Designing a nanobody against a Pseudomonas STAS-like domain

The site on this Pseudomonas STAS-like domain-containing protein posed a problem of mixed chemistry. Acidic side chains, which are costly to strip of water, lay among hydrophobic ones on a largely helical surface, and the binder had to accommodate both. Every structure and outcome here was computed, and none rests on a binding measurement.

Target sequence: MNAMTIYVAKDFTRMPCVRNREDGKNSGEEFRDEILLPALRTNDQVVVDLDGVLSLGSSFLEEAFGGLVRKGYFTAKELGAKLVLKFQLASYVEETWGYIKIARKES

Starting nanobody (VHH): QVQLVESGGGLVQVGGSLRLSCVVSGSYFRFLTVGWYRQAPGKRREMVADILNNGKTNYAGSVKGRFTISRDNAKKTSYLQMNNVKPEDTGVYYCRLEPAKPYWGQGTQVTVSS

Numbering runs sequentially along each chain and follows no antibody scheme. In the starting model, the binder's CDR1 loop covered the target's Met4, Ile6, Asp11, Phe12, Glu30, Glu34, Ile35 and Pro38. CDR2 met Met4, Thr42 and Asn43, and CDR3 lay against Asp33 and Glu34. Each candidate was built on and compared with the baseline, the best design up to that point. All substitutions were in the binder.

With Phe31Ser + Thr33Asn in CDR1, binding was expected to fall far below the baseline. Phe31 had packed against the target's Met4, Ile6, Asp11 and Ile35, while Thr33 only grazed Thr42. The candidate had no reliable pose. A small, polar serine would leave that mostly hydrophobic patch uncovered, although the substitutions were not separated.

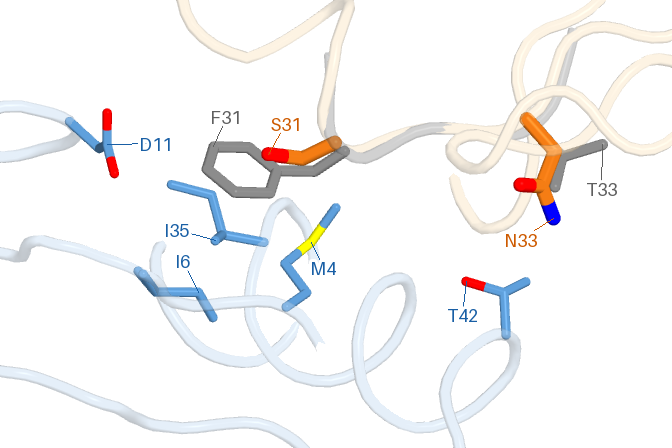
Phe31Ser + Thr33Asn laid onto the baseline pose, with old side chains in gray, new ones in orange and target residues, including Met4, Ile35 and Thr42, in blue. Only one of the repeated predictions is pictured each time, with dashes for its possible hydrogen bonds; only those that persist from model to model count as bonds in the text.

After Asn53Thr in CDR2, the nanobody was predicted to bind about as before. Threonine kept the packing on the target's Met4 but lacked the asparagine's hydrogen bonds to Thr42 and Asn43, suggesting that those bonds added little in this setting. The baseline kept Asn53.

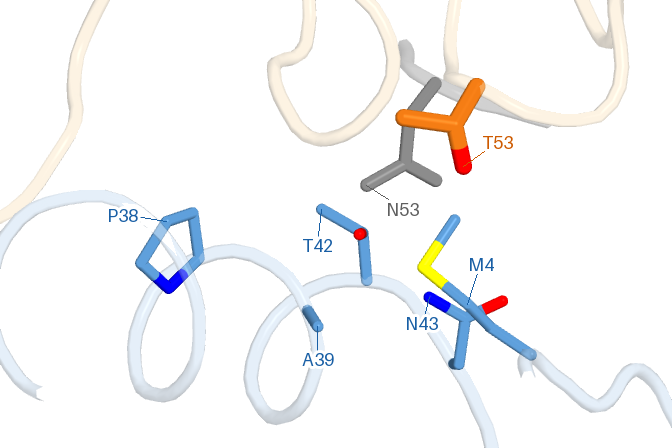
Asn53Thr with target Met4, Thr42 and Asn43.

Phe31Trp + Leu32Phe was predicted to make a much poorer binder. Phe31 had covered the target's Met4, Ile6 and Ile35, and Leu32 had rested on Pro38. Both replacements were hydrophobic but larger, so crowding may explain why no convincing complex emerged.

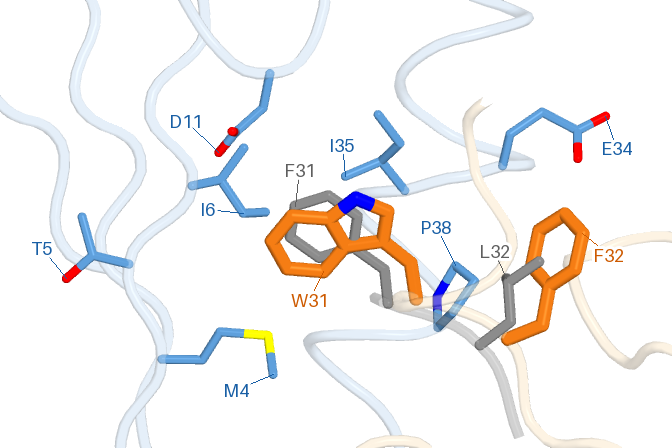
Phe31Trp + Leu32Phe with target Met4, Ile35 and Pro38.

Thr33Asn + Leu52Gly strengthened the predicted interaction and became the baseline. Asn33 formed a hydrogen bond to the target's Thr42, which the old threonine had only brushed, while Gly52 gave up most of the leucine's contact there. The binder's Asn53 traded its hydrogen bond to Thr42 for one to the Pro38 backbone, and both Asn53 and Asn54 now packed on Thr42. The longer amide and the vacated space may together have let CDR2 resettle.

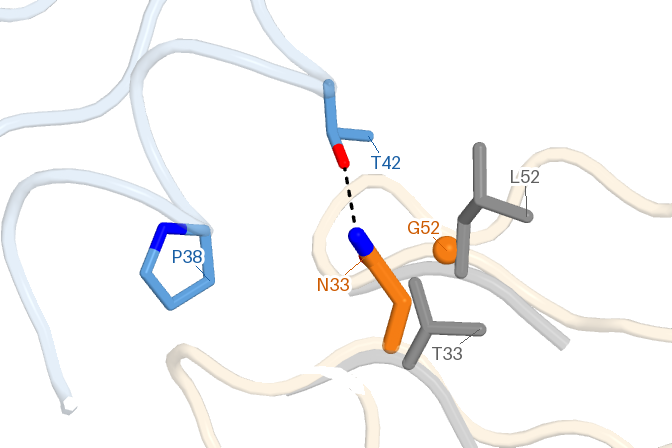
Thr33Asn + Leu52Gly with target Pro38 and Thr42.

For Tyr28Gln + Phe31Ile + Pro99Lys, binding was expected to drop sharply. Tyr28 in CDR1 had packed on the target's Phe12, Glu34 and Ile35 and hydrogen-bonded to Glu30, while Pro99 in CDR3 had rested on Glu34. Removing both CDR1 rings along with a rigid proline left no dependable pose, and no way to apportion the loss.

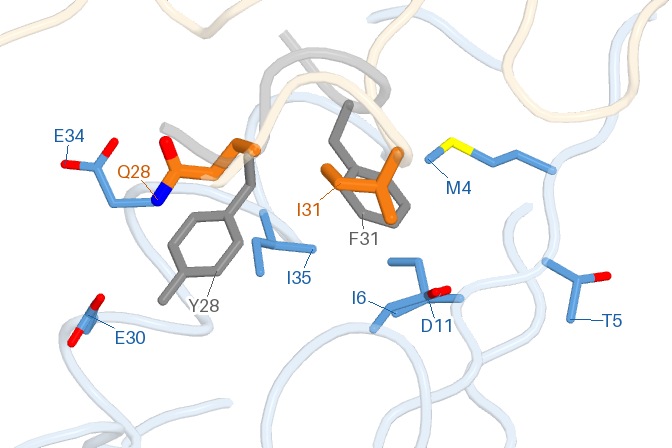
Tyr28Gln and Phe31Ile with target Met4, Glu30, Glu34 and Ile35.

After Tyr103Asp in CDR3, the nanobody was predicted to bind more loosely. The tyrosine had packed on and hydrogen-bonded to the target's Glu34, whereas the short aspartate, with the same charge as that glutamate, made no lasting contact. The binder also lost Leu32 packing on Pro38, Pro99 packing on Glu34 and the backbone hydrogen bond from Ala100 to Asp33, so Tyr103 seemed to steady its surroundings.

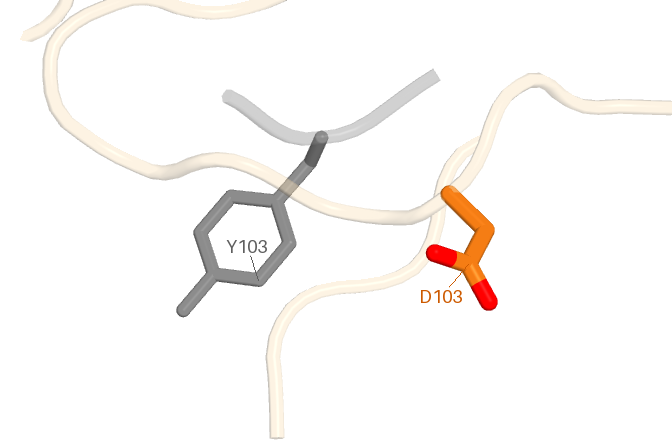
Tyr103Asp with the earlier binder laid onto the new pose, and no target residue near enough to draw.

Against the baseline, Tyr28Phe + Gly52Ser was predicted to leave a far poorer binder. Phe28 still packed among the target's Phe12, Glu30, Glu34 and Ile35, but had no hydroxyl to offer Glu30. Ser52, like glycine, scarcely reached Thr42. The missing hydrogen bond was the visible difference, though an effect of the serine could not be excluded.

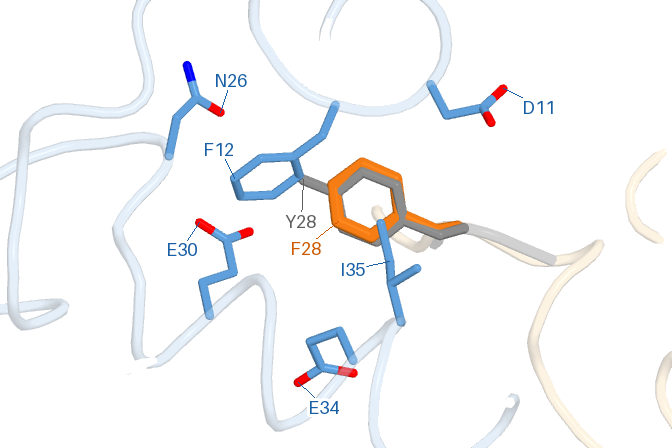
Tyr28Phe with target Phe12, Glu30, Glu34 and Ile35.

Arg30Tyr + Leu32Val + Pro99Arg greatly weakened the modelled interaction, and the pose became uncertain. Arg30 in CDR1 had formed a salt bridge with the target's Asp11 and a hydrogen bond to the Thr5 backbone. Tyrosine could not supply that charge, and the other substitutions altered residues that had packed on Pro38 and Glu34.

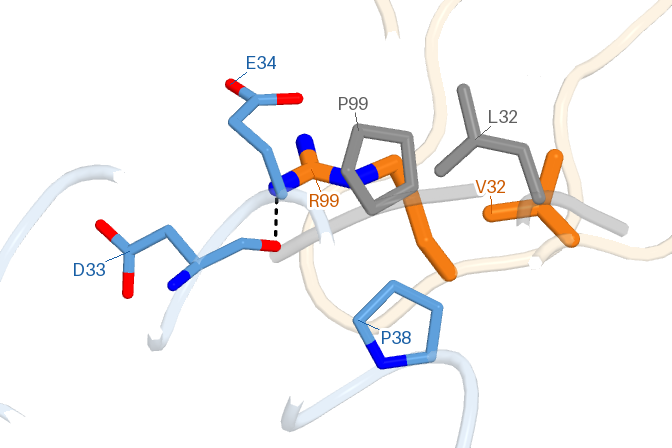
Leu32Val and Pro99Arg with target Asp33, Glu34 and Pro38.

Once Asn53His + Glu98Ile + Pro99Asn was in place, binding was expected to decrease steeply. Asn53 had fitted between the target's Met4, Pro38, Thr42 and Asn43, Glu98 in CDR3 had skimmed Pro38, and Pro99 had packed on Glu34. A bulkier histidine or a looser CDR3 could have been responsible, but there was no trustworthy pose to tell.

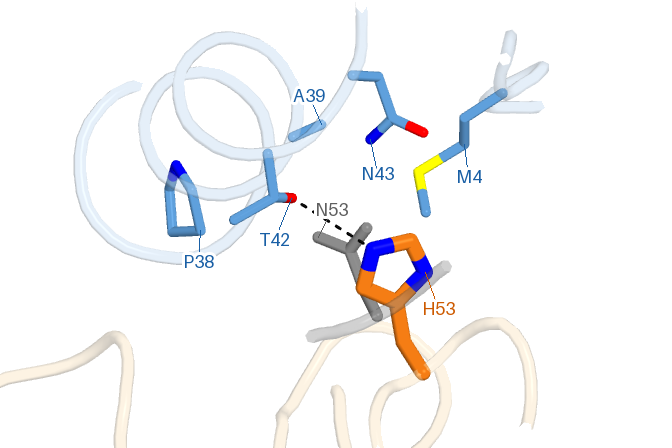
Asn53His with target Met4, Pro38, Thr42 and Asn43.

After Leu32Gln, the nanobody was predicted to bind more tightly, and this candidate became the baseline. Leucine had packed on the target's Pro38, whereas glutamine hydrogen-bonded to both the side chain and the backbone of Glu34. A neutral amide able to reach those polar groups apparently suited the spot better, even though the binder's Arg30 lost its bond to the Thr5 backbone.

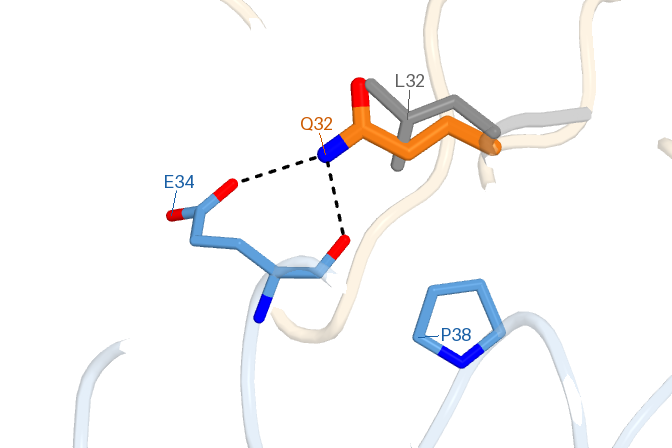
Leu32Gln with target Glu34 and Pro38.

Tyr28Leu was predicted to make a much worse binder, with no credible pose. Leucine offered neither the flat ring that had lain among the target's Phe12, Glu34 and Ile35 nor the hydroxyl that had reached Glu30. As a lone substitution, it indicated that hydrophobicity was not enough here.

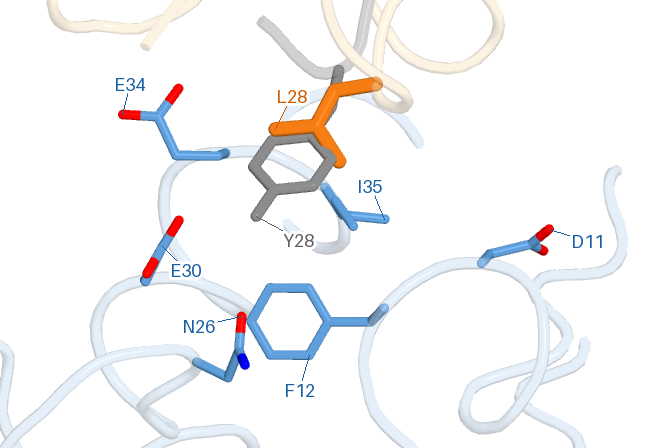
Tyr28Leu with target Phe12, Glu30, Glu34 and Ile35.

Tyr28Arg + Arg30Val + Phe31Ser severely weakened the computed interaction. It removed the CDR1 rings on either side of the target's Ile35, together with the salt bridge to Asp11. An arginine near Glu30 and Glu34 evidently did not compensate, and the binder could not be placed with confidence.

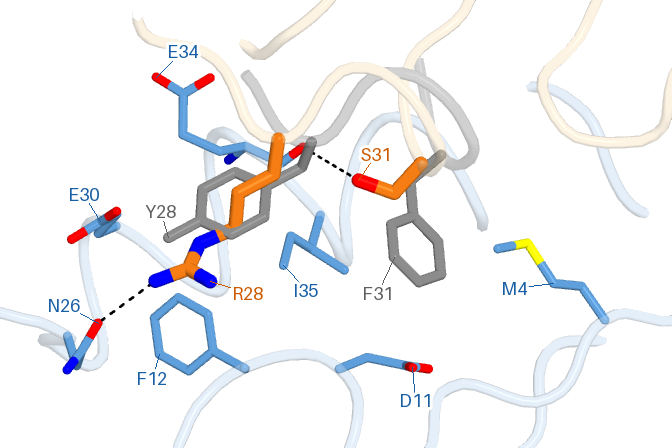
Tyr28Arg and Phe31Ser with target Met4, Glu30, Glu34 and Ile35.

With Arg30Lys + Gly52Leu + Glu98Asp, binding was expected to increase, and all three were carried forward. Lys30 preserved the salt bridge to the target's Asp11, Asp98 lightly touched Pro38 and Arg41, and Leu52 packed on Thr42 where glycine had made no stable contact. The binder's Asn54 lost a hydrogen bond to the Thr42 backbone. The restored leucine was a plausible contributor but was not isolated. Its return also suggested that the earlier gain had not required glycine.

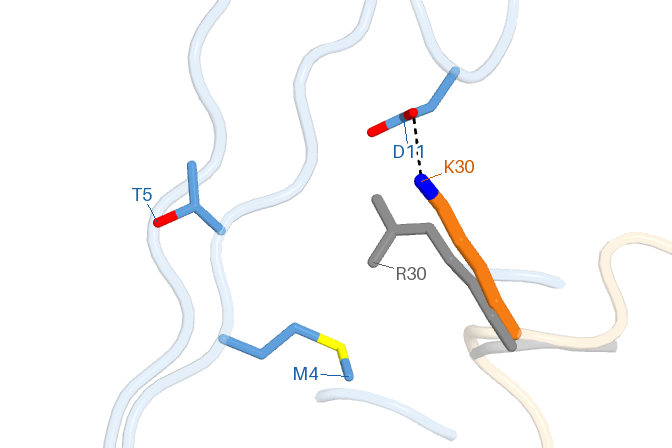
Arg30Lys with target Met4, Thr5 and Asp11.

After Tyr103Phe, the nanobody was expected to bind far more loosely. Deleting only the hydroxyl cost both the hydrogen bond and the ring's packing on the target's Glu34, and the binder's Pro99 lost its contact there too. The hydroxyl appeared to hold this part of CDR3 against the helix.

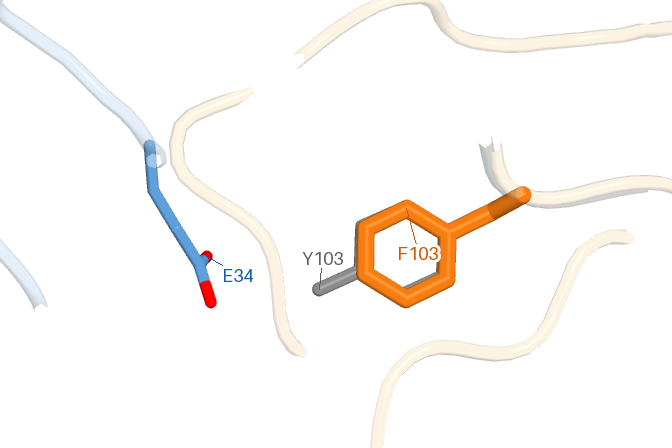
Tyr103Phe with target Glu34.

Tyr28Lys + Asp98Ile + Tyr103Arg was predicted to give a far weaker binder, and no reliable complex was found. The tyrosines that had bonded to the target's Glu30 and Glu34 became flexible cations, and the marginal Asp98 became hydrophobic. Opposite charge apparently could not stand in for a ring with a well-placed hydroxyl.

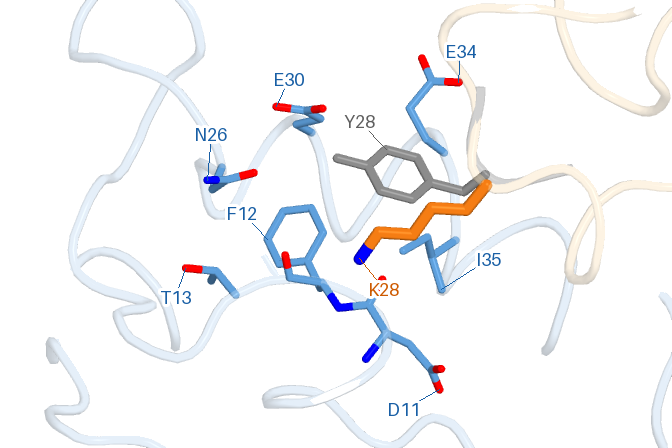
Tyr28Lys laid onto the baseline pose, with target Phe12, Glu30 and Glu34.

Tyr28Phe + Phe31Tyr + Asn53Lys sharply weakened the predicted interaction and left the pose unresolved. It removed the hydroxyl serving the target's Glu30, added one at the patch around Ile6 and Ile35, and put a long cation where Asn53 had bonded to Pro38 and Asn43. Keeping both rings aromatic was not sufficient in this combination.

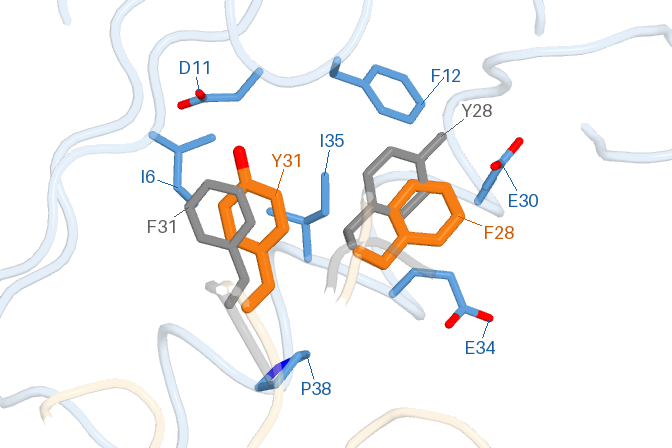
Tyr28Phe and Phe31Tyr laid onto the baseline pose, with target Ile6, Glu30 and Ile35.

With Leu52Ile, binding was expected to decrease. Isoleucine still packed on the target's Thr42, but the binder's Asn33 lost its hydrogen bond to that residue, and Asn53 and Asn54 stopped packing on it. A new bond from Asn53 to Thr42 did not make up the difference. Branching closer to the backbone may have displaced these neighbours.

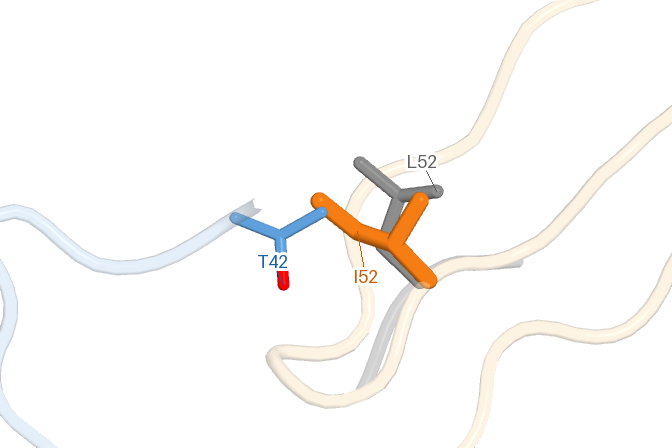
Leu52Ile with target Thr42.

After Tyr28Glu + Phe31Glu + Asn54Tyr, the nanobody was predicted to bind much more weakly, with no dependable pose. Carboxylates replaced rings that had lain against the target's Asp11, Glu30 and Glu34, probably adding repulsion to the loss of packing. The effect of enlarging Asn54, which had rested on Thr42, could not be separated.

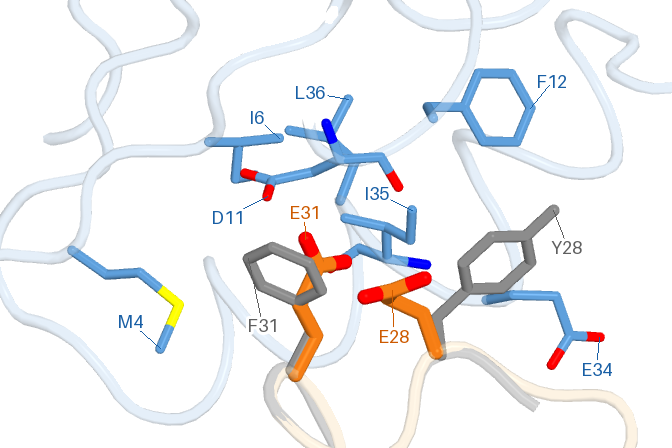
Tyr28Glu and Phe31Glu laid onto the baseline pose, with target Asp11, Glu34 and Ile35.

Asn33Glu + Pro99Arg + Tyr103Phe was predicted to leave a far poorer binder. Arg99 replaced proline packing with a salt bridge to the target's Glu34, but Phe103 and Gln32 lost their hold on that residue, and Glu33 and Leu52 lost theirs on Thr42. New hydrogen bonds from Lys30 to the Thr5 backbone and from Asn53 and Asn54 to Thr42 did not compensate. Tyr103Phe had been very damaging alone, so the arginine's own worth remained unclear.

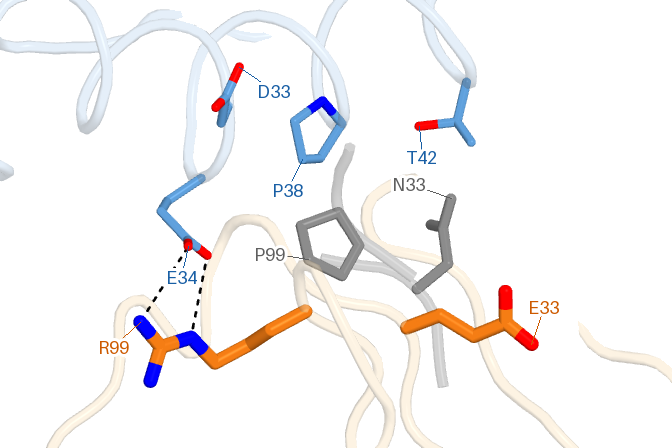
Asn33Glu and Pro99Arg with target Asp33, Glu34 and Thr42.

The best design overall carried Arg30Lys + Leu32Gln + Thr33Asn + Glu98Asp, with position 52 back at leucine. It was predicted to bind far better than the start, with a confidently modelled interface.

Final sequence: QVQLVESGGGLVQVGGSLRLSCVVSGSYFKFQNVGWYRQAPGKRREMVADILNNGKTNYAGSVKGRFTISRDNAKKTSYLQMNNVKPEDTGVYYCRLDPAKPYWGQGTQVTVSS

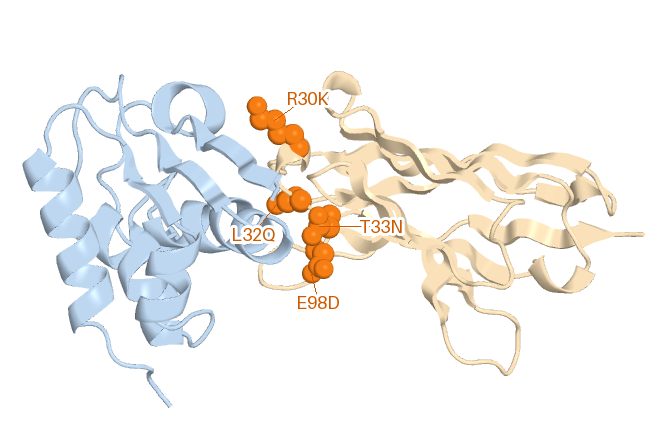
The final complex, with the target in pale blue, the binder in pale orange and side chains that differ from the start as orange spheres.

The predictions favored a binder that met the target's glutamates with neutral hydrogen-bond donors: Tyr28 at Glu30, and Gln32 and Tyr103 at Glu34. Single substitutions supported each of these choices. The predictions also favored keeping Phe31 over Met4, Ile6 and Ile35, a cation at position 30 for Asp11, and Pro99 beside Glu34, although those positions were only varied in combinations. Around the target's Thr42, the preferred arrangement was Asn33 with Leu52, supported by Asn53 and Asn54. The changes to avoid, by these predictions, were removing either tyrosine's ring or hydroxyl, putting carboxylates against the acidic helix, and using isoleucine at position 52. No candidate that gave up an interface aromatic for a charged side chain was predicted to gain.